The target was cytidine deaminase.

Target sequence: MNVSLDAKHRLIRLACEVRKHAYAPYSNYLVGAALLTKEGAIFSGCNVENASYGLTCCAERVAIFKAVSEKALEWLAMAIVTKDGGAPCGACRQVMNEFNSDLLVLLGDEKGNLLREMTLKQLLPDAFGPYNLNLTHGLNATT

Starting nanobody, numbered sequentially along the chain: DVQLQASGGGSVQAGGSLRLSCVASQNISDFLSIGWYRQVPGSQRERVALILDGEPDIAGSVEGRFTISRDNAKNSIYLQMNNLKPEDSAVYYCRAADVKTYWGQGTQVTVSS

Co-folded model of the target and the binder:
């Protein structure tokens, strides 16, 4: 199922809005994310930093955890907005890959521009995932 | 604040047809997703048919029997249900979503054998 340009821009705009809520007093690096599910629901999140830096939760994972908590496990696209359109960190790529290696990732800037789009496979090639542990449900979208 | 008003439920014999309607209080093209779910008491709501990002998405259990359509001028969506079976008996809910999810009050469909 293809995601329309209008839907892509809507996700970017929602990610821009939630980015403003980020709790990032240590880095001042605000990130917003908007996750579109196959049922048309959108789950958004922003980064939540912690003084113990290893406990920091990225925007992408906040959005994912909300979706999973509501049993929304099938996704179409994730918009991620930073100041300049930067890509997600490796940890967030790994968490996204647990559920959908073909996930469309949209990168935008704080002005709401859609700068890049790529698949998670492009962001995390030859990834370790459920298939490597003999769990095939995430691989049924091959045909 | 979006309001969804569902109607068209009722009782019908197996093999019969019903058409459900849902009227929205605003332009239905504003939603990424709009469509129908159903629920049997004691079970989770299940997807029946959606228009998702402009494309119909019909659940396998009703494929070939149910059709979803929309009329943007009337802010309405429709579920045409043909060849109804007793297992189609449920409360049918209209749902619209993008940032928020909105539900109608539901309409009862009862199919007797």
């Amino acid at each position: 199922m293809n995601v329309s340009l209008d839907a892509k821009h809507r996700l970017i705009r929602l990610a821009c809005e939630v980015r403003k809520h980020a709790y990032a007093p240590y880095s001042n690096y605000l990130v917003g994310a908007a996750l579109l599910t196959k049922e048309g629901a959108i789950f958004s999140g922003c980064n939540v930093e912690n003084a113990s830096y290893g406990l920091t939760c990225c925007a992408e994972r906040v959005a994912i955890f909300k979706a999973v908590s509501e049993k929304a496990l099938e996704w179409l696209a994730m918009a991620i907005v930073t100041k300049d359109g930067g890509a997600p960190c490796g940890a967030c790529r790994q968490v996204m890959n647990e559920f959908n290696s073909d996930l469309l990732v949209l990168l935008g800037d704080e002005k709401g521009n859609l700068l890049r789009e790529m698949t998670l496979k492009q962001l995390l090639p030859d990834a370790f995932g459920p298939y490597n542990l003999n769990l095939t449900h995430g691989l049924n979208a091959t045909t | 604040d979006v309001q969804l008003q569902a109607s068209g439920g009722g009782s019908v014999q197996a093999g019969g047809s019903l058409r459900l309607s849902c009227v929205a209080s605003q332009n239905i093209s504003d939603f990424l997703s709009i469509g129908w779910y159903r629920q049997v008491p004691g079970s989770q709501r299940e997807r029946v048919a959606l228009i998702l990002d402009g494309e119909p998405d019909i659940a396998g259990s009703v494929e070939g029997r149910f059709t979803i359509s929309r009329d943007n001028a009337k802010n309405s969506i429709y579920l045409q249900m043909n060849n109804l079976k007793p297992e189609d008996s449920a409360v049918y809910y209209c749902r619209a979503a993008d940032v928020k999810t909105y539900w109608g009050q539901g309409t009862q469909v009862t199919v007797s054998s």

All structures and binding changes described here were predicted computationally, and none was measured.

The first step, p.Ser33Tyr, greatly weakened the predicted association with the target relative to the starting design. In the binder's CDR1, Ser33 had hydrogen-bonded to the backbone of target Glu39 and rested against target Gly40. The tyrosine variant could not be placed reliably, perhaps because an aromatic ring had no room so near the target's main chain. The starting design remained the running best.

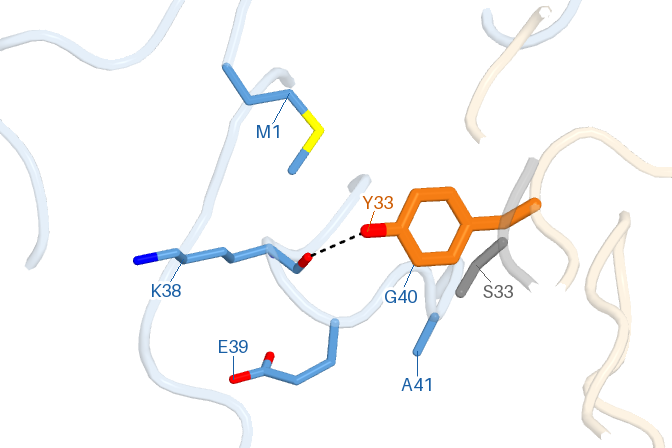
Binder p.Ser33Tyr beside target Lys38, Glu39 and Gly40, with the old side chain in gray, the new one in orange and target residues in blue. In every panel, a dashed line is a polar contact in that particular model; only those that persist from model to model count as bonds in the text.

In step 2, p.Leu50Lys/p.Arg95Tyr was expected to weaken the complex severely and was dropped. Both binder positions had engaged target Glu39: Leu50 in CDR2 lay against it, while Arg95 in CDR3 hydrogen-bonded to its backbone. A lysine might seem a natural partner for glutamate, yet no dependable binding arrangement emerged. Because the substitutions came together, neither could be blamed individually.

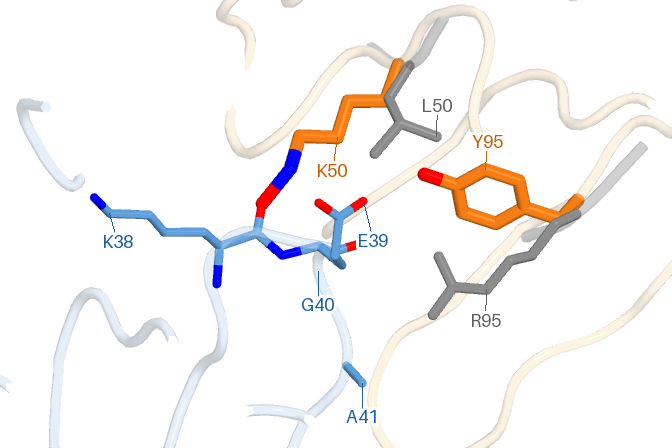
Binder p.Leu50Lys/p.Arg95Tyr with target Lys38, Glu39, Gly40 and Ala41.

For step 3, p.Ser33Arg, the affinity prediction was a steep decline from the running best. Serine's contacts with target Glu39 and Gly40 gave way to an uncertain placement of the whole binder. Arginine and tyrosine differ in charge but share bulk, so limited space seemed the likelier explanation, and Ser33 stayed.

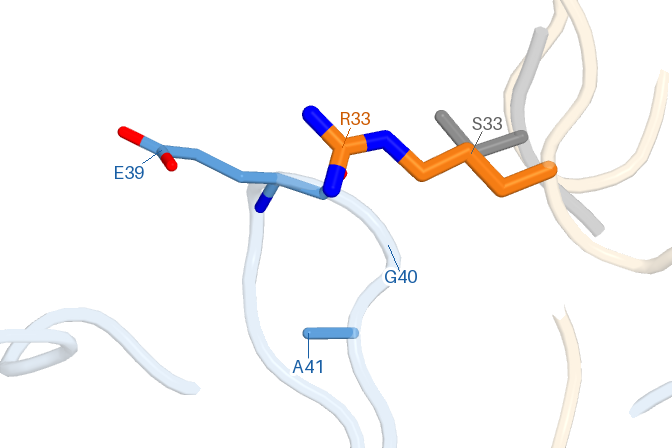
Binder p.Ser33Arg beside target Glu39, Gly40 and Ala41.

Relative to the running best, p.Val99Thr in step 4 strengthened the predicted association and was carried forward. This CDR3 residue lay against Leu14, on a target helix, both before and after. Threonine preserved valine's branched shape while exchanging a methyl for a hydroxyl. That may have suited a partly exposed site, but the unchanged contact did not explain the gain.

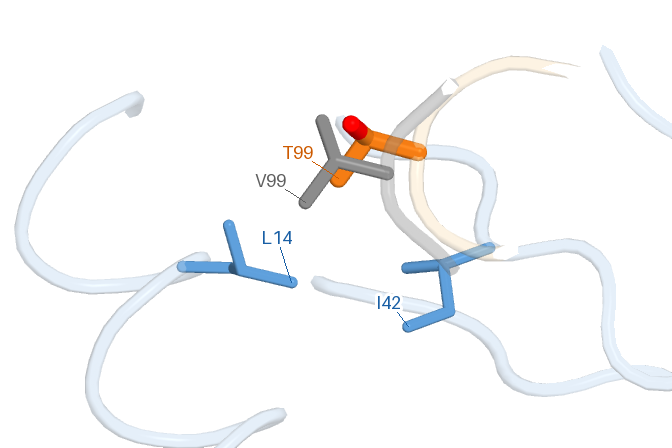
Binder p.Val99Thr with target Leu14 and Ile42.

In step 5, the CDR1 pair p.Asp30Asn/p.Ser33Ala was expected to leave the complex about as stable as before and was not adopted. Binder residue 30 kept its backbone hydrogen bond to target Arg10. Ala33 still touched target Gly40 but, lacking a hydroxyl, lost the bond to Glu39. Meanwhile, binder Tyr37 and Arg95 settled against target Glu39, and binder Leu52 against target Leu76. The serine's bond thus appeared dispensable, or was offset by the other changes.

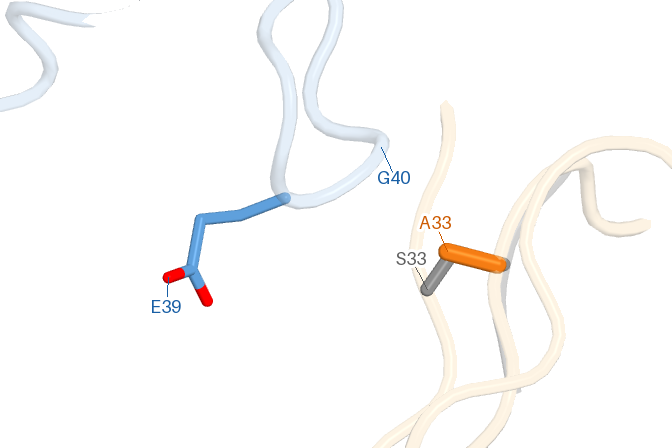
Binder p.Ser33Ala beside target Glu39 and Gly40.

The computed affinity for step 6, p.Phe31Trp, fell far below that of the running best. Phe31 in CDR1 had only grazed target Arg10, yet the tryptophan variant had no well-defined position on the target. So light a contact could hardly account for the loss, although the larger ring system might have disturbed the loop. Phenylalanine was retained.

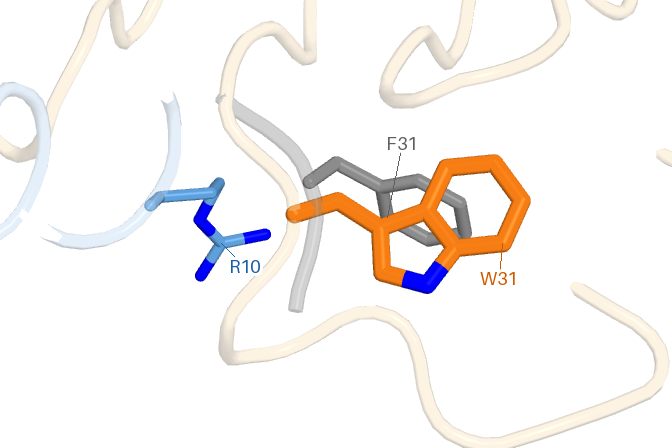
Binder p.Phe31Trp near target Arg10.

Compared with the running best, p.Asp53Glu in step 7 sharply weakened the modelled association and was discarded. Asp53 in CDR2 had hydrogen-bonded to both the backbone and the side chain of target Ser4. Glutamate offered the same charge with an extra methylene, but gave no trustworthy complex, suggesting that charge alone was not enough beside the target's N-terminal loop.

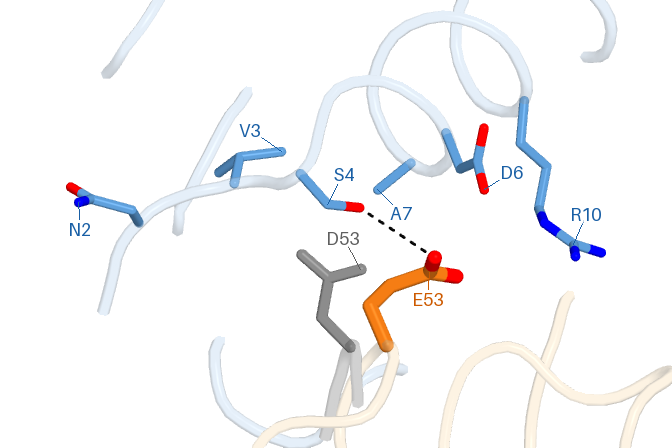
Binder p.Asp53Glu with target Asn2, Val3, Ser4 and Ala7.

Step 8, p.Ser29Glu/p.Asp98Gly, was expected to strengthen the complex and became the running best. Residue 29 in CDR1 kept its backbone hydrogen bond to target Arg10, and residue 98 in CDR3 kept its main-chain pairing with Ile42 on a target strand. Asp98 had formed a salt bridge with Arg10 in the starting design, but this was already absent before the step. Binder Leu32 also exchanged a contact with target Leu36 for one with Arg10. Glycine's conformational freedom may have eased the backbone pairing, though this step could not separate the two substitutions.

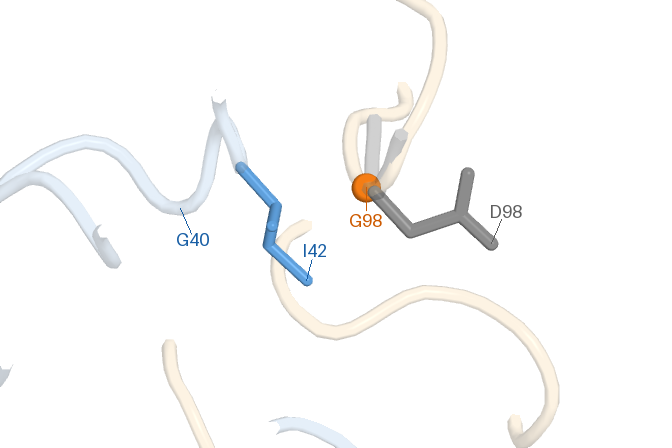
Binder p.Asp98Gly beside target Gly40 and Ile42.

For step 9, p.Phe31Asn/p.Asp53Glu, predicted affinity declined steeply, and the running best stood. This time binder Glu53 preserved the hydrogen bonds to target Ser4 and also touched Ala7. In CDR1, however, Asn31 made no lasting target contact, and Glu29 lost its backbone bond to target Arg10. Removing the aromatic ring may have unsettled that loop, but Glu53 had already fared badly alone, so either substitution could have contributed.

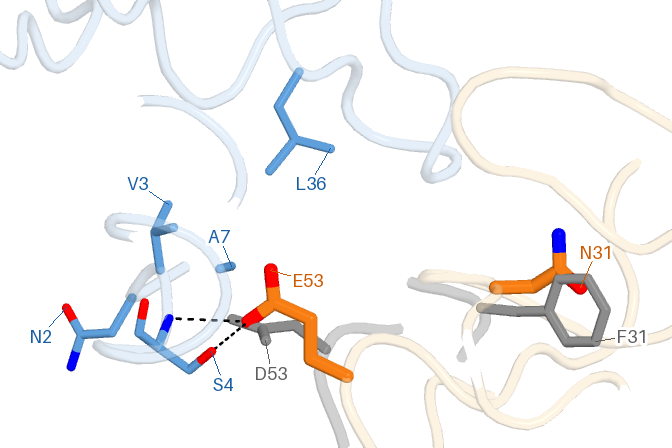
Binder p.Phe31Asn/p.Asp53Glu with target Val3, Ser4, Ala7 and Leu36.

Against the running best, p.Leu52Ile in step 10 weakened the predicted association and was not kept. Leu52 in CDR2 had leaned on target Met1, whereas isoleucine met Glu39 instead. Binder Leu32 also moved from target Arg10 back to Leu36. Since leucine and isoleucine are similarly hydrophobic isomers, the position of the branch probably mattered.

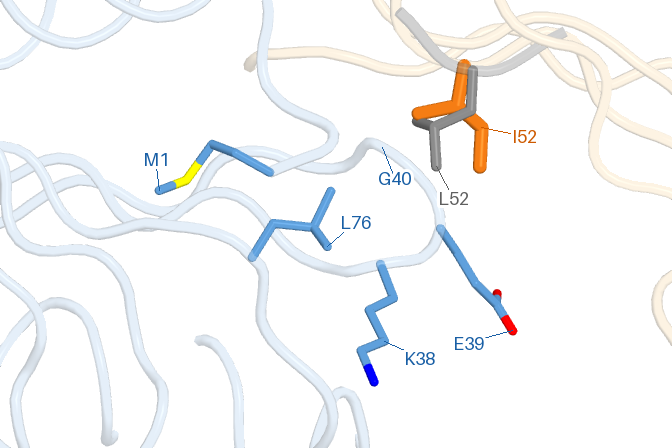
Binder p.Leu52Ile among target Met1, Lys38, Glu39 and Leu76.

In step 11, p.Ala97Thr was expected to weaken the complex greatly, so alanine stayed. Ala97 in CDR3 had brushed target Glu39, Gly40 and Ala41. Threonine pressed against Gly40, and binder Leu32 again traded target Arg10 for Leu36. The firmer contact may really have been crowding, with a branched side chain occupying space suited to a methyl group.

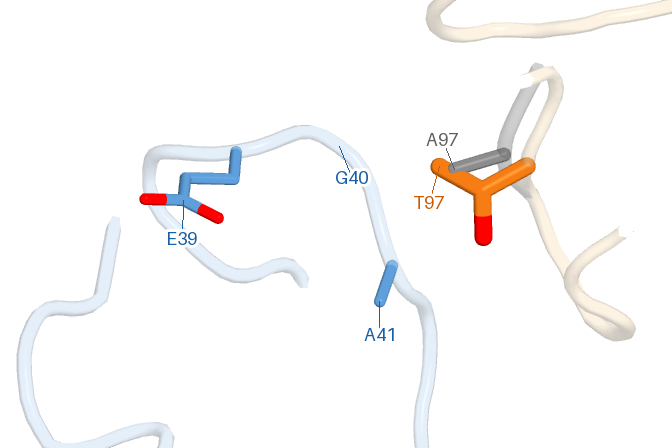
Binder p.Ala97Thr facing target Glu39, Gly40 and Ala41.

The affinity prediction for step 12, p.Phe31Tyr, showed no real departure from the running best, which kept Phe31. Tyrosine skimmed target Arg10 just as phenylalanine had. Taken with the tryptophan and asparagine variants, this suggested that a single aromatic ring suited the position, possibly by supporting the shape of CDR1.

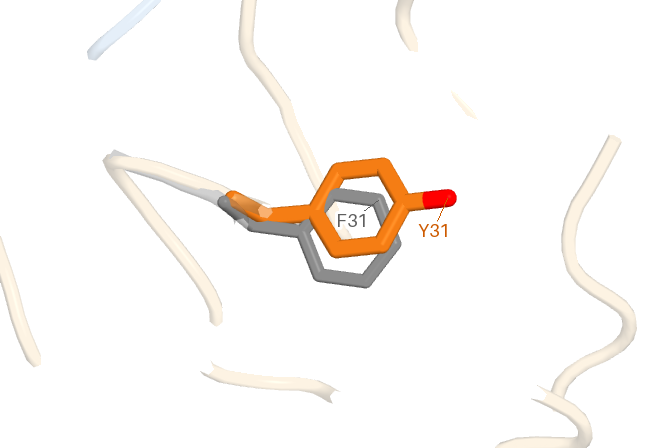
Binder p.Phe31Tyr, with no target residue near enough to be drawn.

Relative to the running best, p.Asp53Ser/p.Thr99Met in step 13 scarcely altered the predicted association and was not carried forward. The binder nevertheless shifted. Its Ser53 left target Ser4, hydrogen-bonded to Asp6 and the backbone of Ala7, and rested on Ala7, while its Met99 reached target Glu17 and Val18 as well as Leu14. Binder Phe31 gained a backbone bond to target Arg10, and binder Leu32 met target Leu11 and Leu14. In exchange, binder Ser33 and Tyr37 lost their hydrogen bonds to target Glu39, and Gly98 lost its pairing with target Ile42. Gains along the helix apparently balanced losses on the loop and strand.

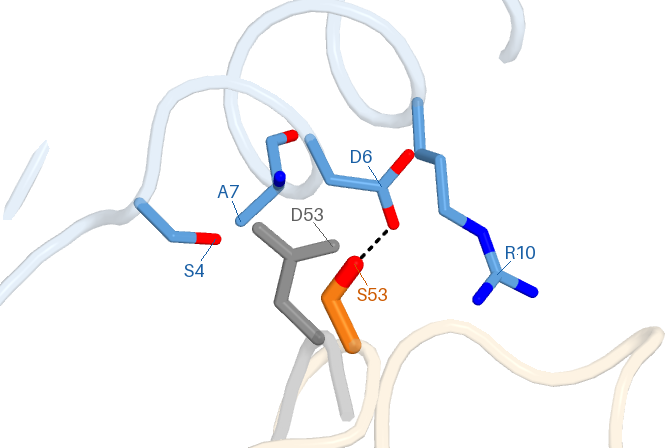
Binder p.Asp53Ser with target Ser4, Asp6, Ala7 and Arg10, the old binder superimposed on the new pose.

Step 14, p.Asp30Trp, was expected to weaken the complex and was set aside. This CDR1 position bonded to target Arg10 through its backbone in both designs, so the contacts left the decline unexplained. A large hydrophobic side chain may have been less comfortable here than the small, polar aspartate or asparagine.

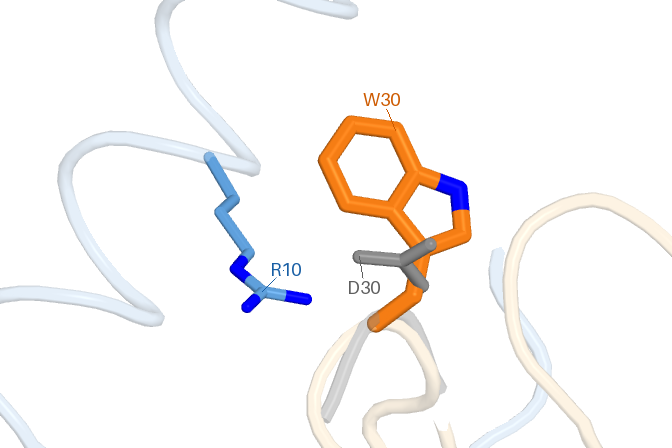
Binder p.Asp30Trp beside target Arg10.

For step 15, p.Asp53Tyr, computed affinity dropped far below the running best, and aspartate was retained. Binder Asp53 had held target Ser4 through hydrogen bonds, whereas the tyrosine variant could not be positioned with confidence. Every variant with a larger residue here had done poorly, while the one containing serine had held level in a shifted arrangement, pointing to a preference for short polar side chains.

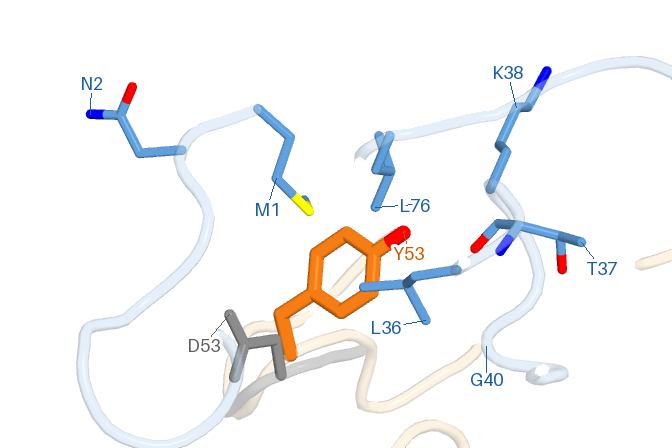
Binder p.Asp53Tyr superimposed on the earlier design's pose, with target Met1, Asn2, Leu36, Lys38 and Leu76.

Compared with the running best, p.Leu32Met in step 16 strengthened the modelled association and was adopted. Leu32 in CDR1 had contacted target Ala7, Arg10 and Ile42. Methionine kept Ala7 and Ile42, released Arg10, and added Leu36 and Gly40, while binder Ser33 no longer rested on Gly40. The flexible, unbranched side chain probably fitted this largely nonpolar patch between helix and strands more closely.

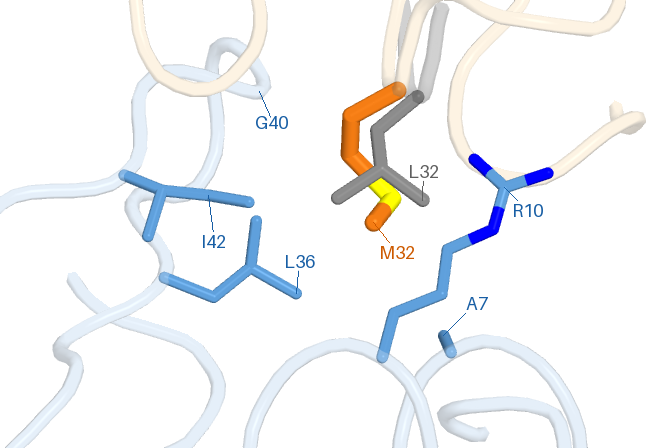
Binder p.Leu32Met among target Ala7, Arg10, Leu36, Gly40 and Ile42.

In step 17, p.Glu55Asn was expected to leave the strength of the complex essentially unchanged, and Glu55 stayed. This CDR2 glutamate had made no persistent target contact, and asparagine only brushed target Asn2. New contacts from binder Leu52 to target Leu76 and from binder Asp53 to target Ser4 brought no evident benefit. Position 55 appeared to be peripheral.

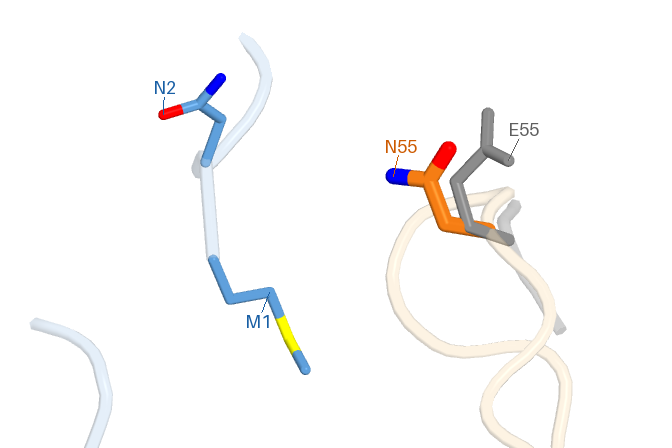
Binder p.Glu55Asn near target Met1 and Asn2.

The predicted affinity for step 18, p.Glu29Ser, was about level with the running best, which kept Glu29. The restored CDR1 serine made the same backbone hydrogen bond to target Arg10, so a negative charge seemed unnecessary there. This reversal suggested that p.Asp98Gly had supplied the gain in step 8, although the comparison was made with Met32 already present.

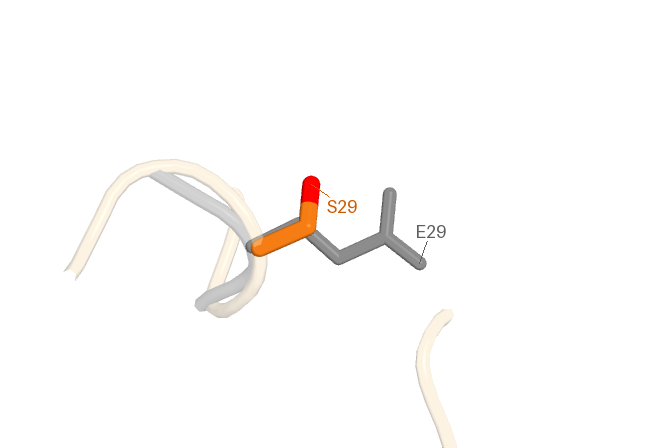
Binder p.Glu29Ser, with no target residue within drawing distance.

The best design overall was the one from step 16, carrying p.Ser29Glu/p.Leu32Met/p.Asp98Gly/p.Val99Thr. It was predicted to bind far better than the starting nanobody, and its interface was modelled with confidence.

Final sequence: DVQLQASGGGSVQAGGSLRLSCVASQNIEDFMSIGWYRQVPGSQRERVALILDGEPDIAGSVEGRFTISRDNAKNSIYLQMNNLKPEDSAVYYCRAAGTKTYWGQGTQVTVSS

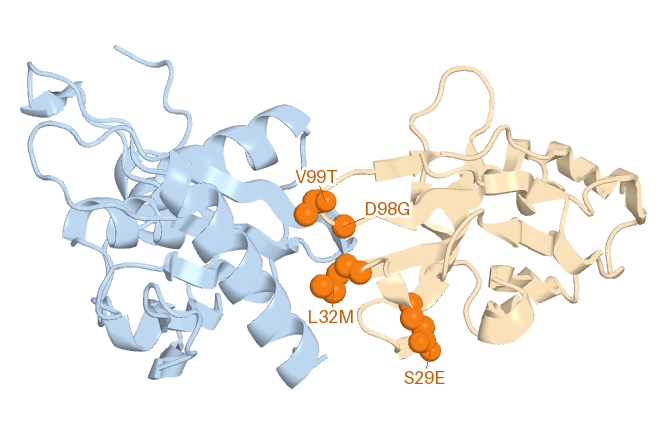
The whole final complex, with the target in pale blue, the binder in pale orange and the side chains that differ from the start as orange spheres.

Taken together, the predictions favored a binder that covered the target's Ala7, Leu36, Gly40 and Ile42 with a flexible hydrophobic residue, methionine, at position 32. Target Glu39 was held by binder Ser33, Leu50, Arg95 and the framework residue Tyr37. Near the target's N terminus, the preferred binder residues were leucine at 52, against target Met1 and Lys38, and a short polar residue at 53, where aspartate bonded to target Ser4. In CDR3, the predictions favored threonine at 99 against target Leu14 and probably glycine at 98 for backbone pairing with target Ile42. Binder position 29 reached target Arg10 through its backbone and accepted serine or glutamate, while position 31 accepted phenylalanine or tyrosine.

The predictions mainly disfavored added bulk: large residues at binder position 33, threonine in place of the small Ala97, anything larger than aspartate among the residues tried at 53, and tryptophan at 30 or 31. They also argued against isoleucine at 52 and against introducing Lys50 and Tyr95 together. Where the binder lay closest to the target's backbone around Glu39 and Gly40, at positions 33 and 97, small side chains were the favored choice.